# Mutating an antibody Fv against ribonuclease P protein component 1

The target was ribonuclease P protein component 1 from a Candidatus Woesearchaeota archaeon.

Target sequence: MITDELIGTRVRVLNKSLEGKVVDETKFTFTIKTKEGTKKVLKAGNMFEFDIGGRKLAAKGEELVARPEERIKLTGNR

Starting Fv, with the heavy (H:) and light (L:) chains each numbered sequentially: VH: EVKLLESGPGLVAPSESLSITCTISGFSLTDYDVSWIRQPPGKGLEWLGVIRSNGNTEFNSLFKSRLSITRDNSKSQVFLEMDSLQTDDTAMYYCAKDNRAIAMEYWGQGTSVTVSS VL: EIVMTQSPKFMSTSIGDRVNITCKATQNINDYVTWYQQKPGQSPQALIFLVTYRYTGVPARFTGSGSGTDFTLTINNVKSEDLADYFCLQFRQTPYTFGSGTKLEIK

Here is the predicted structure of the unmutated complex.
């Protein structure tokens, strides 16, 4: 599971050929600013790839279903 | 819109080298990988290798000694080179937009390569 | 290298039928399976990735199932345009490997 802060990161929704910048996150959604406007995308059913620290990190949207503060708390968990 | 187009020599003499160019549009080579696959006539698919978005390459061990994959990001081109061709290298050669998470979604139309005297 | 054993090699079916095509991996590949369709004279077209996710534009009558080593592509309500070869792919690790294919004929 990705435990990084995702707001402000570049994101690609791989299965929809959609990309932009994450501007908001809820338990079930990302809000993404694209060239064509702002779009809210469900986490479940989609495959996401984020640019974090010069690396590309991919995850199934189902694995990201958590409130952002809950997801980030897992950073120390090994 | 995503497009990939392979361009190759068509006919190659045995023991000679093959060069194929994959020209892409609709995505950046720094965002996605590009894989090469071939299909001998009437047969299944063989994965040859990949150039990753970071520029690293991985090859199928069956072909590793004969293959080179390079790219020119500014021209949106990926290059496959294969040495010492034999008649059983006759196949349709494809490039494909690839990603570790969703595999090879978009494929080119392929280019036919025949190895014959 | 991971071998994908695909069956059947050949299947003849009627319009409206349900078809199942299976792939078995020689080791656990988790969910890293993709299914492809190749119509005569065409390059492969991607259908389903990660067992159950349809690529954009793929009709809902194509579904996938399985986990670990055993995977199934199901075509519900077969249509005449489904005449094609079908291949699975494992992409858990390189070298990526394809199943040997299933030729689906209608009638």
């Amino acid at each position: 599971m990705i435990t990084d802060e995702l707001i402000g990161t570049r994101v690609r929704v791989l299965n929809k050929s959609l990309e932009g910048k994450v501007v908001d996150e809820t338990k079930f959604t990302f809000t993404i600013k694209t060239k064509e406007g702002t779009k809210k995308v469900l986490k479940a059913g989609n495959m996401f790839e984020f640019d974090i620290g010069g690396r590309k990190l991919a995850a199934k949207g189902e694995e990201l279903v958590a409130r952002p503060e809950e997801r980030i708390k897992l950073t120390g968990n090994r | 819109e995503v497009k990939l187009l392979e361009s190759g020599p068509g006919l190659v003499a045995p023991s000679e080298s093959l060069s194929i160019t994959c020209t892409i549009s609709g995505f950046s080579l720094t965002d996605y990988d590009v894989s090469w696959i071939r299909q001998p006539p009437g047969k299944g698919l063989e994965w040859l290798g990949v150039i990753r978005s970071n520029g690293n390459t991985e090859f199928n061990s069956l072909f590793k000694s004969r293959l080179s994959i390079t790219r020119d990001n500014s021209k949106s081109q990926v290059f496959l080179e294969m040495d010492s061709l034999q008649t059983d290298d006759t196949a349709m050669y494809y490039c494909a937009k690839d990603n570790r998470a969703i595999a090879m979604e978009y494929w080119g139309q392929g280019t036919s390569v025949t190895v014959s005297s | 290298e991971i071998v994908m054993t695909q069956s059947p090699k050949f299947m003849s079916t009627s319009i409206g039928d349900r078809v199942n095509i299976t792939c078995k991996a020689t080791q656990n590949i988790n969910d890293y399976v993709t299914w492809y369709q190749q119509k005569p004279g065409q390059s492969p077209q991607a259908l389903i990735f990660l067992v159950t996710y349809r690529y954009t534009g793929v009709p809902a009558r194509f579904t996938g199932s399985g986990s670990g080593t055993d995977f199934t592509l199901t075509i519900n309500n077969v249509k005449s345009e489904d005449l094609a070869d079908y291949f699975c792919l494992q992409f858990r690790q390189t070298p990526y490997t394809f199943g040997s294919g299933t030729k689906l004929e209608i009638k």

None of these binders was made or assayed, so every structure and binding effect described here was computed.

## 1. H:I102R

The first mutant put arginine in place of H:Ile102, a CDR-H3 residue that rested against target Leu14 and Met47. The predicted effect was unfavorable for binding, and the starting design remained the current lead.

The mutant could not be placed on the target with confidence, so its contacts were unknown. Leucine and methionine offer a nonpolar surface that suits isoleucine, and a charged group would probably have paid to shed its water there without finding a partner.

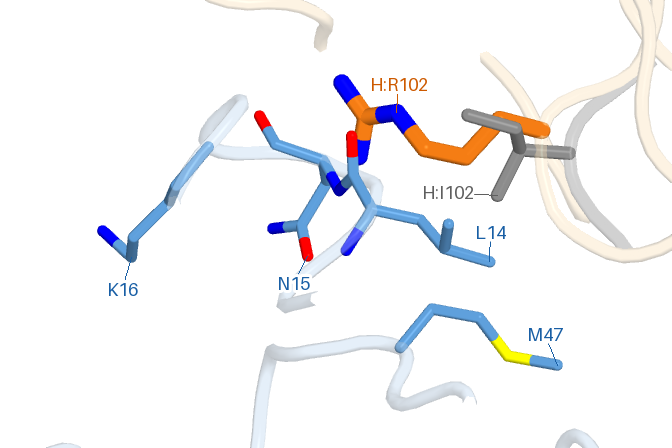
H:I102R laid onto the earlier design's pose, with the old side chain in gray, the new one in orange, and target Leu14, Asn15, Lys16 and Met47 in blue. Dashes in these pictures mark polar contacts in a single prediction; a bond that most other predictions lack is treated as absent in the text.

## 2. L:Y55H

L:Tyr55, in CDR-L2, had no consistent contact with the target. Carrying L:Y55H, the binder was predicted to bind better, and it became the current lead.

The histidine only grazed target Arg12 and Leu14, but the pose shifted. H:Tyr32 now lay against target Glu49 and hydrogen-bonded to it, while H:Asp31 settled against target Lys56. In exchange, H:Thr30 lost its backbone hydrogen bond to Lys56, and H:Asp31 lost both a salt bridge with target Arg10 and an unfavorable approach to target Glu19. The benefit probably came from this reseating, which the smaller ring may have permitted.

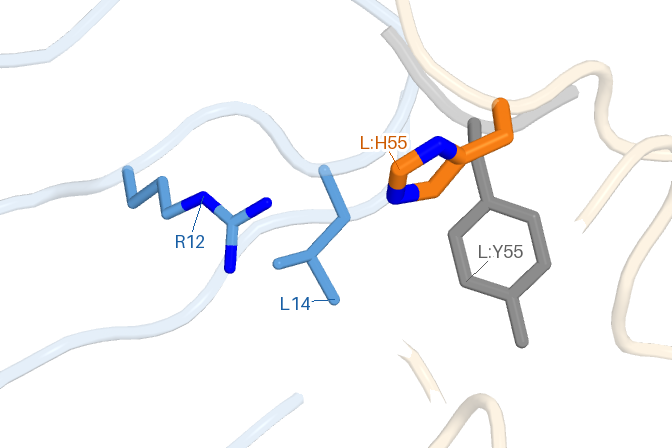
L:Y55H near target Arg12 and Leu14, with the old binder laid onto the new pose.

## 3. H:A101I

H:Ala101, in CDR-H3, lightly brushed target Leu14, Met47 and Ala58. With isoleucine there, predicted binding declined sharply, and the mutation was dropped.

No reliable pose emerged. Nonpolar neighbors might seem to invite a larger hydrophobic residue, but isoleucine branches right beside the backbone, and the space probably could not accommodate it.

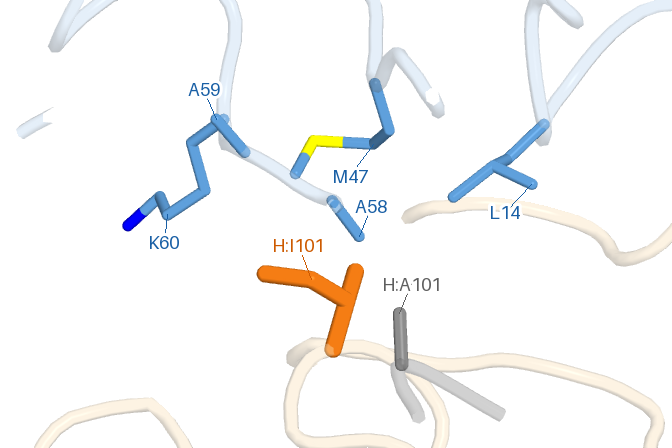
H:A101I with target Leu14, Met47, Ala58, Ala59 and Lys60.

## 4. L:F49L

L:Phe49 belonged to the framework, yet it lay against target Leu14, Asn15 and Met47. For the L:F49L mutant, the computed affinity fell, so phenylalanine stayed.

The binding geometry was too uncertain to interpret. Leucine keeps the hydrophobic character but lacks the broad, flat ring, which may have been needed to span these target residues.

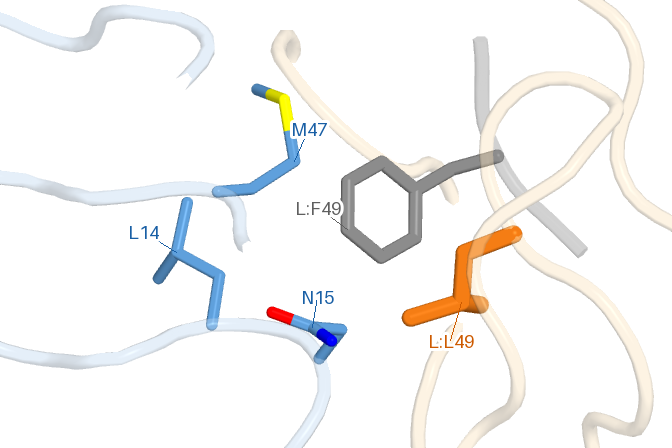
L:F49L with target Leu14, Asn15 and Met47.

## 5. H:R100L

H:Arg100, in CDR-H3, held its positive charge close to that of target Arg55. The H:R100L mutant was expected to bind more strongly and took over as the current lead, keeping L:Y55H.

The leucine leaned on target Lys56, whose long carbon stem can serve as a nonpolar surface. Removing the repulsion and adding this contact probably both helped. The gain came despite the loss of a hydrogen bond from L:Thr56 to the backbone of target Lys16.

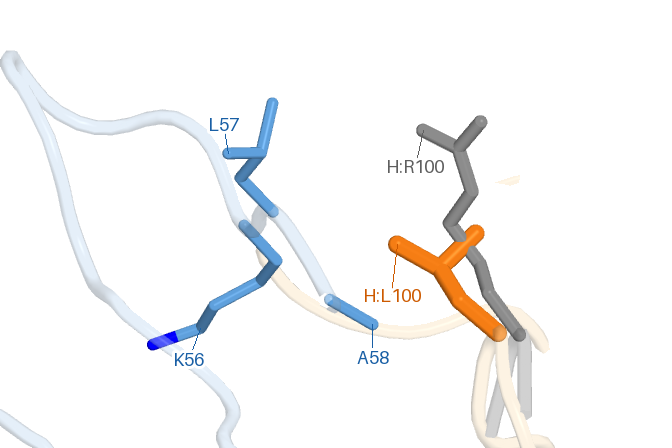
H:R100L with target Lys56, Leu57 and Ala58.

## 6. H:L100F

Next, phenylalanine replaced H:Leu100, the residue resting on target Lys56. This was modelled as an affinity-reducing change, and leucine was retained.

The ring lay instead against target Gly76, Asn77 and Arg78, at the C-terminus, and the residue formed a backbone hydrogen bond with Arg78. L:Thr56 regained its bond to the target Lys16 backbone, while L:Tyr53 lost contact with target Lys60. Trading Lys56, on a strand, for a possibly mobile chain end may have been a poor exchange. New contacts did not guarantee a better design.

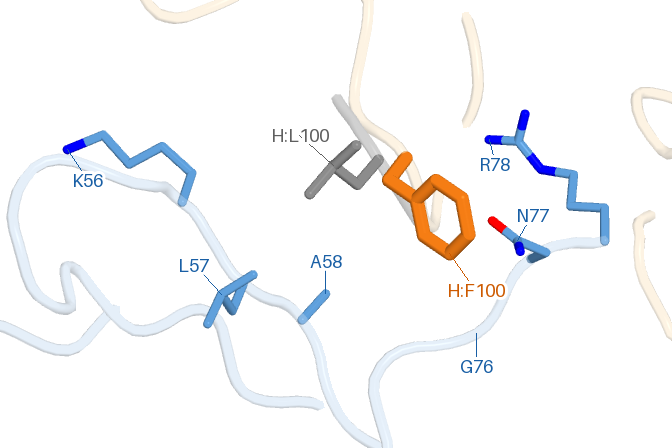
H:L100F with target Lys56, Leu57, Ala58, Gly76, Asn77 and Arg78.

## 7. H:A101S

In the current lead, the methyl group of H:Ala101 sat against target Met47. The predicted effect of H:A101S was strongly unfavorable for binding, and it was not carried forward.

Serine made only glancing contact with target Leu14, Met47 and Ala58. Elsewhere, H:Asp31 came away from target Lys56, and H:Tyr32 no longer lay against target Glu49. A hydroxyl was probably hard to satisfy among nonpolar neighbors. Together with the isoleucine result, this suggested a position that needed to be both small and nonpolar.

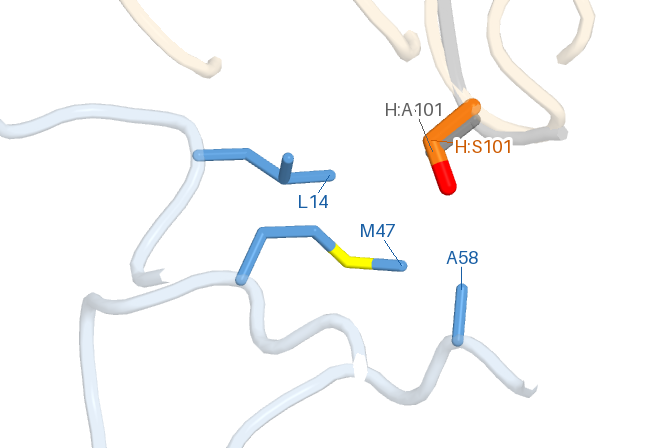
H:A101S with target Leu14, Met47 and Ala58.

## 8. L:H55Y

This mutant restored the original tyrosine at L:His55, which just reached target Arg12 and Leu14. Carrying L:H55Y, the binder was predicted to bind worse than the current lead, so histidine stayed.

Tyrosine again found no lasting contact, and the pose shifted. H:Thr30 recovered its backbone bond to target Lys56, and H:Asp31 formed salt bridges with target Arg10 and Arg12. However, H:Asp31 left Lys56, and H:Tyr32 lost both its hydrogen bond and its packing with target Glu49. The reversal supported the idea that histidine acted through the overall pose, now with H:Leu100 present as well.

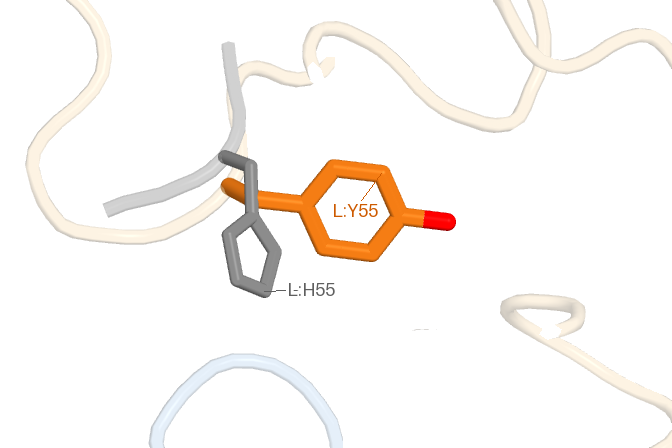
L:H55Y with the old binder laid onto the new pose and no target residue near enough to be drawn.

## 9. L:D31Y

L:Asp31, in CDR-L1, formed a salt bridge with target Lys60. When it was changed to tyrosine, predicted binding suffered a large decline, and the current lead was unchanged.

No trustworthy arrangement of the complex was found. Tyrosine cannot supply a negative charge to pair with the lysine, which was a likely cause, although its bulk could also have interfered.

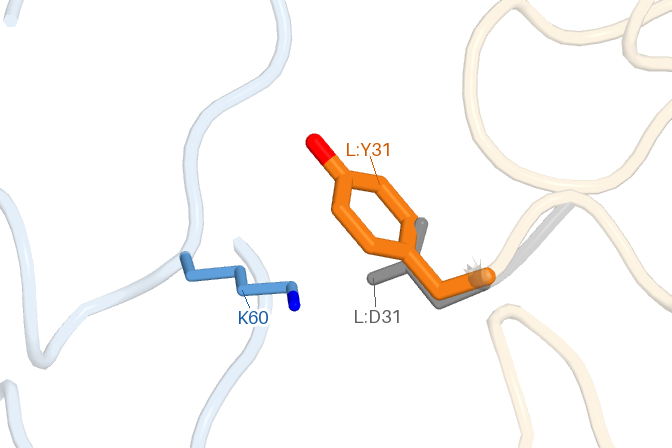
L:D31Y with target Lys60.

## 10. L:F49I

Here isoleucine replaced L:Phe49, whose ring covered target Leu14, Asn15 and Met47. For this mutant, the computed affinity dropped steeply, and it was set aside.

As with leucine, the pose was unresolved. Both aliphatic replacements had fallen short, which suggested that the ring's shape mattered beyond its hydrophobicity. Branching next to the backbone may have made isoleucine an especially awkward fit.

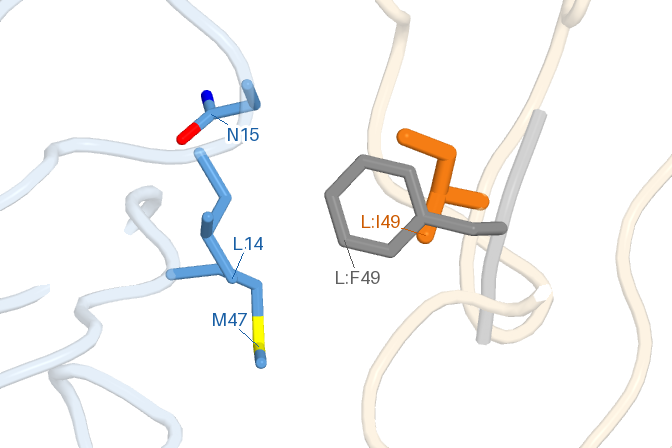
L:F49I with target Leu14, Asn15 and Met47.

## 11. L:L50R

L:Leu50, in CDR-L2, was in contact with target Met47. The L:L50R mutant was expected to bind more strongly and became the current lead, retaining L:Y55H and H:R100L.

Arginine kept the Met47 contact, presumably through its carbon stem, but brought a positive charge near target Lys60. Elsewhere, L:Arg92 gained a hydrogen bond to the backbone of target Arg78. That bond may have helped, but with a new repulsion also present, the contacts did not clearly explain the result.

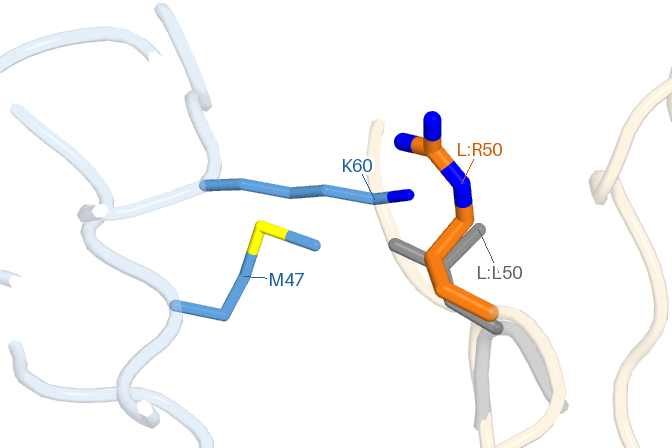
L:L50R with target Met47 and Lys60.

## 12. L:F91H

L:Phe91, in CDR-L3, made a backbone hydrogen bond with target Arg78. L:F91H was modelled as an affinity-reducing change and was discarded.

The histidine had no persistent contact with the target. A side-chain swap leaves the backbone atoms available, so the loss was probably indirect: phenylalanine may have held the loop in position better than the smaller, more polar ring.

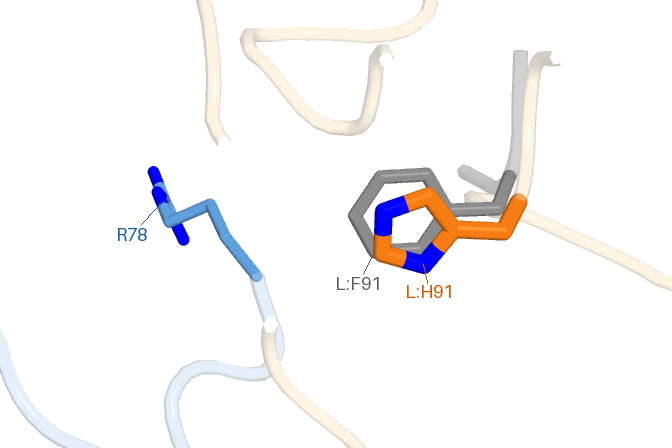
L:F91H with target Arg78.

## 13. L:D31W

This mutant put tryptophan at L:Asp31, the salt-bridge partner of target Lys60. The predicted effect was very unfavorable for binding, so aspartate was kept.

Tryptophan formed no stable contact. L:Arg50 now lay against Lys60, without their charges being close, and made a salt bridge with target Glu63. Meanwhile, H:Ala101 lost target Met47, and L:Phe91 lost its bond to target Arg78. Both aromatic replacements pointed to the value of the Asp31–Lys60 pair, although neither separated the loss of charge from the added bulk.

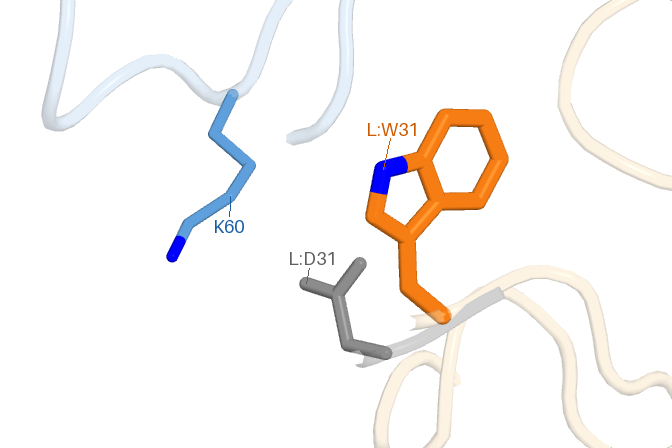
L:D31W with target Lys60.

## 14. L:T56V

In the current lead, L:Thr56 of CDR-L2 lay along target Lys16 and Ser17 and hydrogen-bonded to the Lys16 backbone. Carrying L:T56V, the binder was predicted to bind about as well as before, and the mutation was not adopted.

Valine, which has nearly threonine's shape but no hydroxyl, kept the packing and lost the bond. L:Arg92 also lost its bond to target Arg78, and H:Arg52 came close to the like charge of that residue. Neither hydrogen bond appeared essential, perhaps because water could substitute for them.

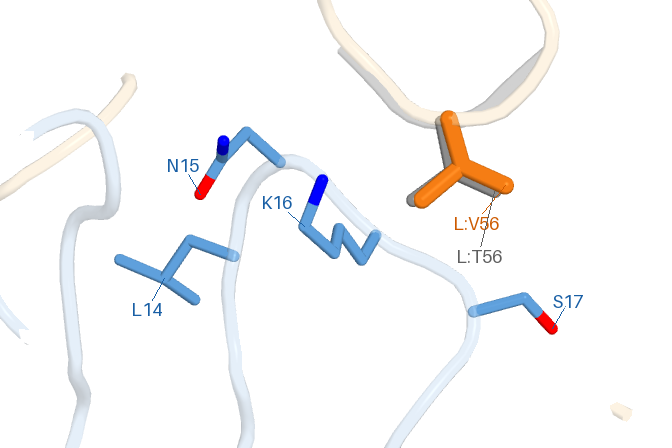
L:T56V with target Leu14, Asn15, Lys16 and Ser17.

## 15. H:L100P

H:Leu100 by now touched both Lys56 and Leu57 of the target. Changing it to proline brought a decline in predicted binding, and leucine again stayed.

Proline contacted target Lys56 and Ala58, but L:Tyr32, L:Phe91 and L:Arg92 all lost interactions with target Arg78. Its short ring and constrained backbone may have altered how CDR-H3 sat beside the light chain. Of the residues tried here, a flexible, medium-sized aliphatic one seemed to fit best.

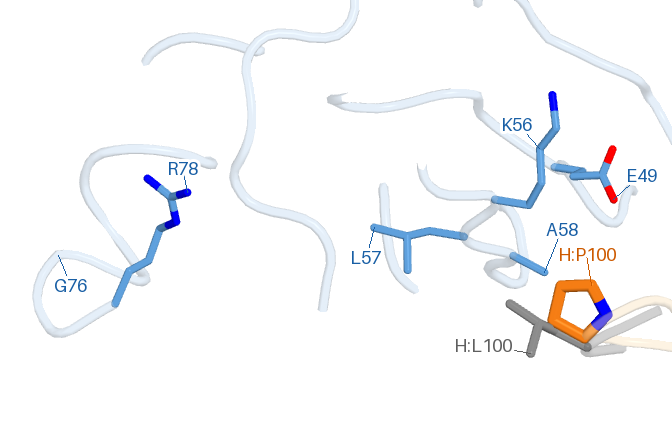
H:L100P with target Glu49, Lys56, Leu57, Ala58, Gly76 and Arg78.

## 16. H:K97Y

H:Lys97, at the base of CDR-H3, sat near the like charge of target Arg12. For the H:K97Y mutant, the computed affinity declined, and the current lead stood.

Tyrosine only skimmed Arg12, and L:Arg92 lost its bond to the target Arg78 backbone. Since a repulsion had been removed, these contacts explained the result poorly. The lysine may have helped support the loop.

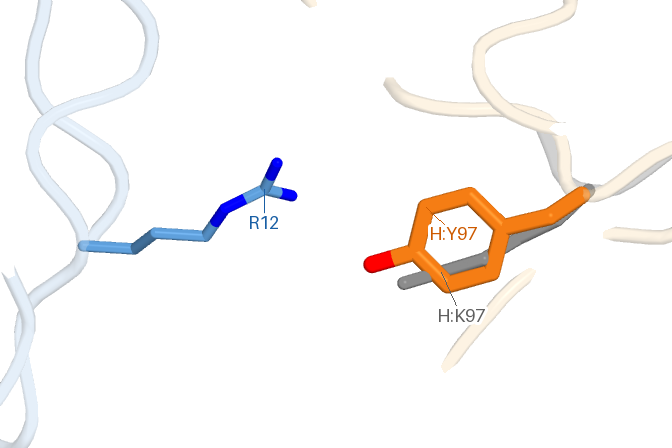
H:K97Y with target Arg12.

## The best design and what the predictions favored

The best design carried L:Y55H, H:R100L and L:L50R. It was predicted to bind far better than the starting Fv, with moderate confidence in the modelled interface.

Final sequence: VH: EVKLLESGPGLVAPSESLSITCTISGFSLTDYDVSWIRQPPGKGLEWLGVIRSNGNTEFNSLFKSRLSITRDNSKSQVFLEMDSLQTDDTAMYYCAKDNLAIAMEYWGQGTSVTVSS VL: EIVMTQSPKFMSTSIGDRVNITCKATQNINDYVTWYQQKPGQSPQALIFRVTYRHTGVPARFTGSGSGTDFTLTINNVKSEDLADYFCLQFRQTPYTFGSGTKLEIK

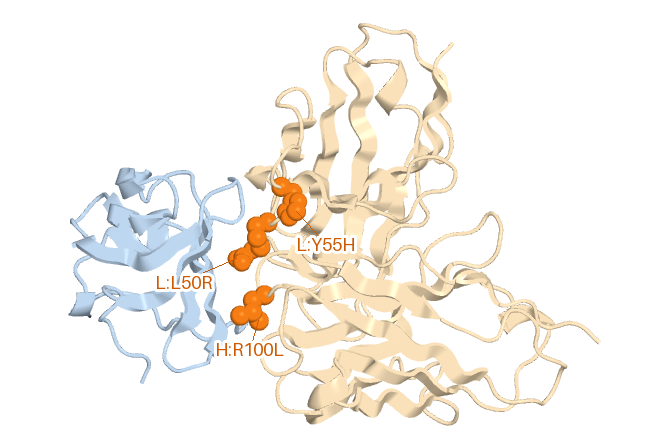
The whole final complex, with the target in pale blue, the binder in pale orange and the side chains that differ from the start as orange spheres.

The predictions favored close nonpolar cover for target Leu14 and Met47: an aromatic ring at L:49, a small alanine at H:101, and isoleucine over arginine at H:102. They also favored aspartate at L:31 opposite target Lys60, leucine at H:100 against target Lys56 and Leu57, and phenylalanine at L:91 near target Arg78. Histidine at L:55 was preferred, apparently for a pose that brought H:Tyr32 onto target Glu49. Arginine at L:50 and lysine at H:97 were favored despite nearby positive charges, while L:56 accepted either threonine or valine.

The final model also had H:Asn99 bonded to target Glu49, L:Tyr53 to target Glu62, and H:Glu105 and H:Tyr106 to target Arg12, though no mutant tested those positions.

The changes to avoid, by these predictions, were bulk or polarity at H:101, aliphatic substitutes at L:49, large aromatics at L:31, arginine at H:102, and arginine, phenylalanine or proline at H:100.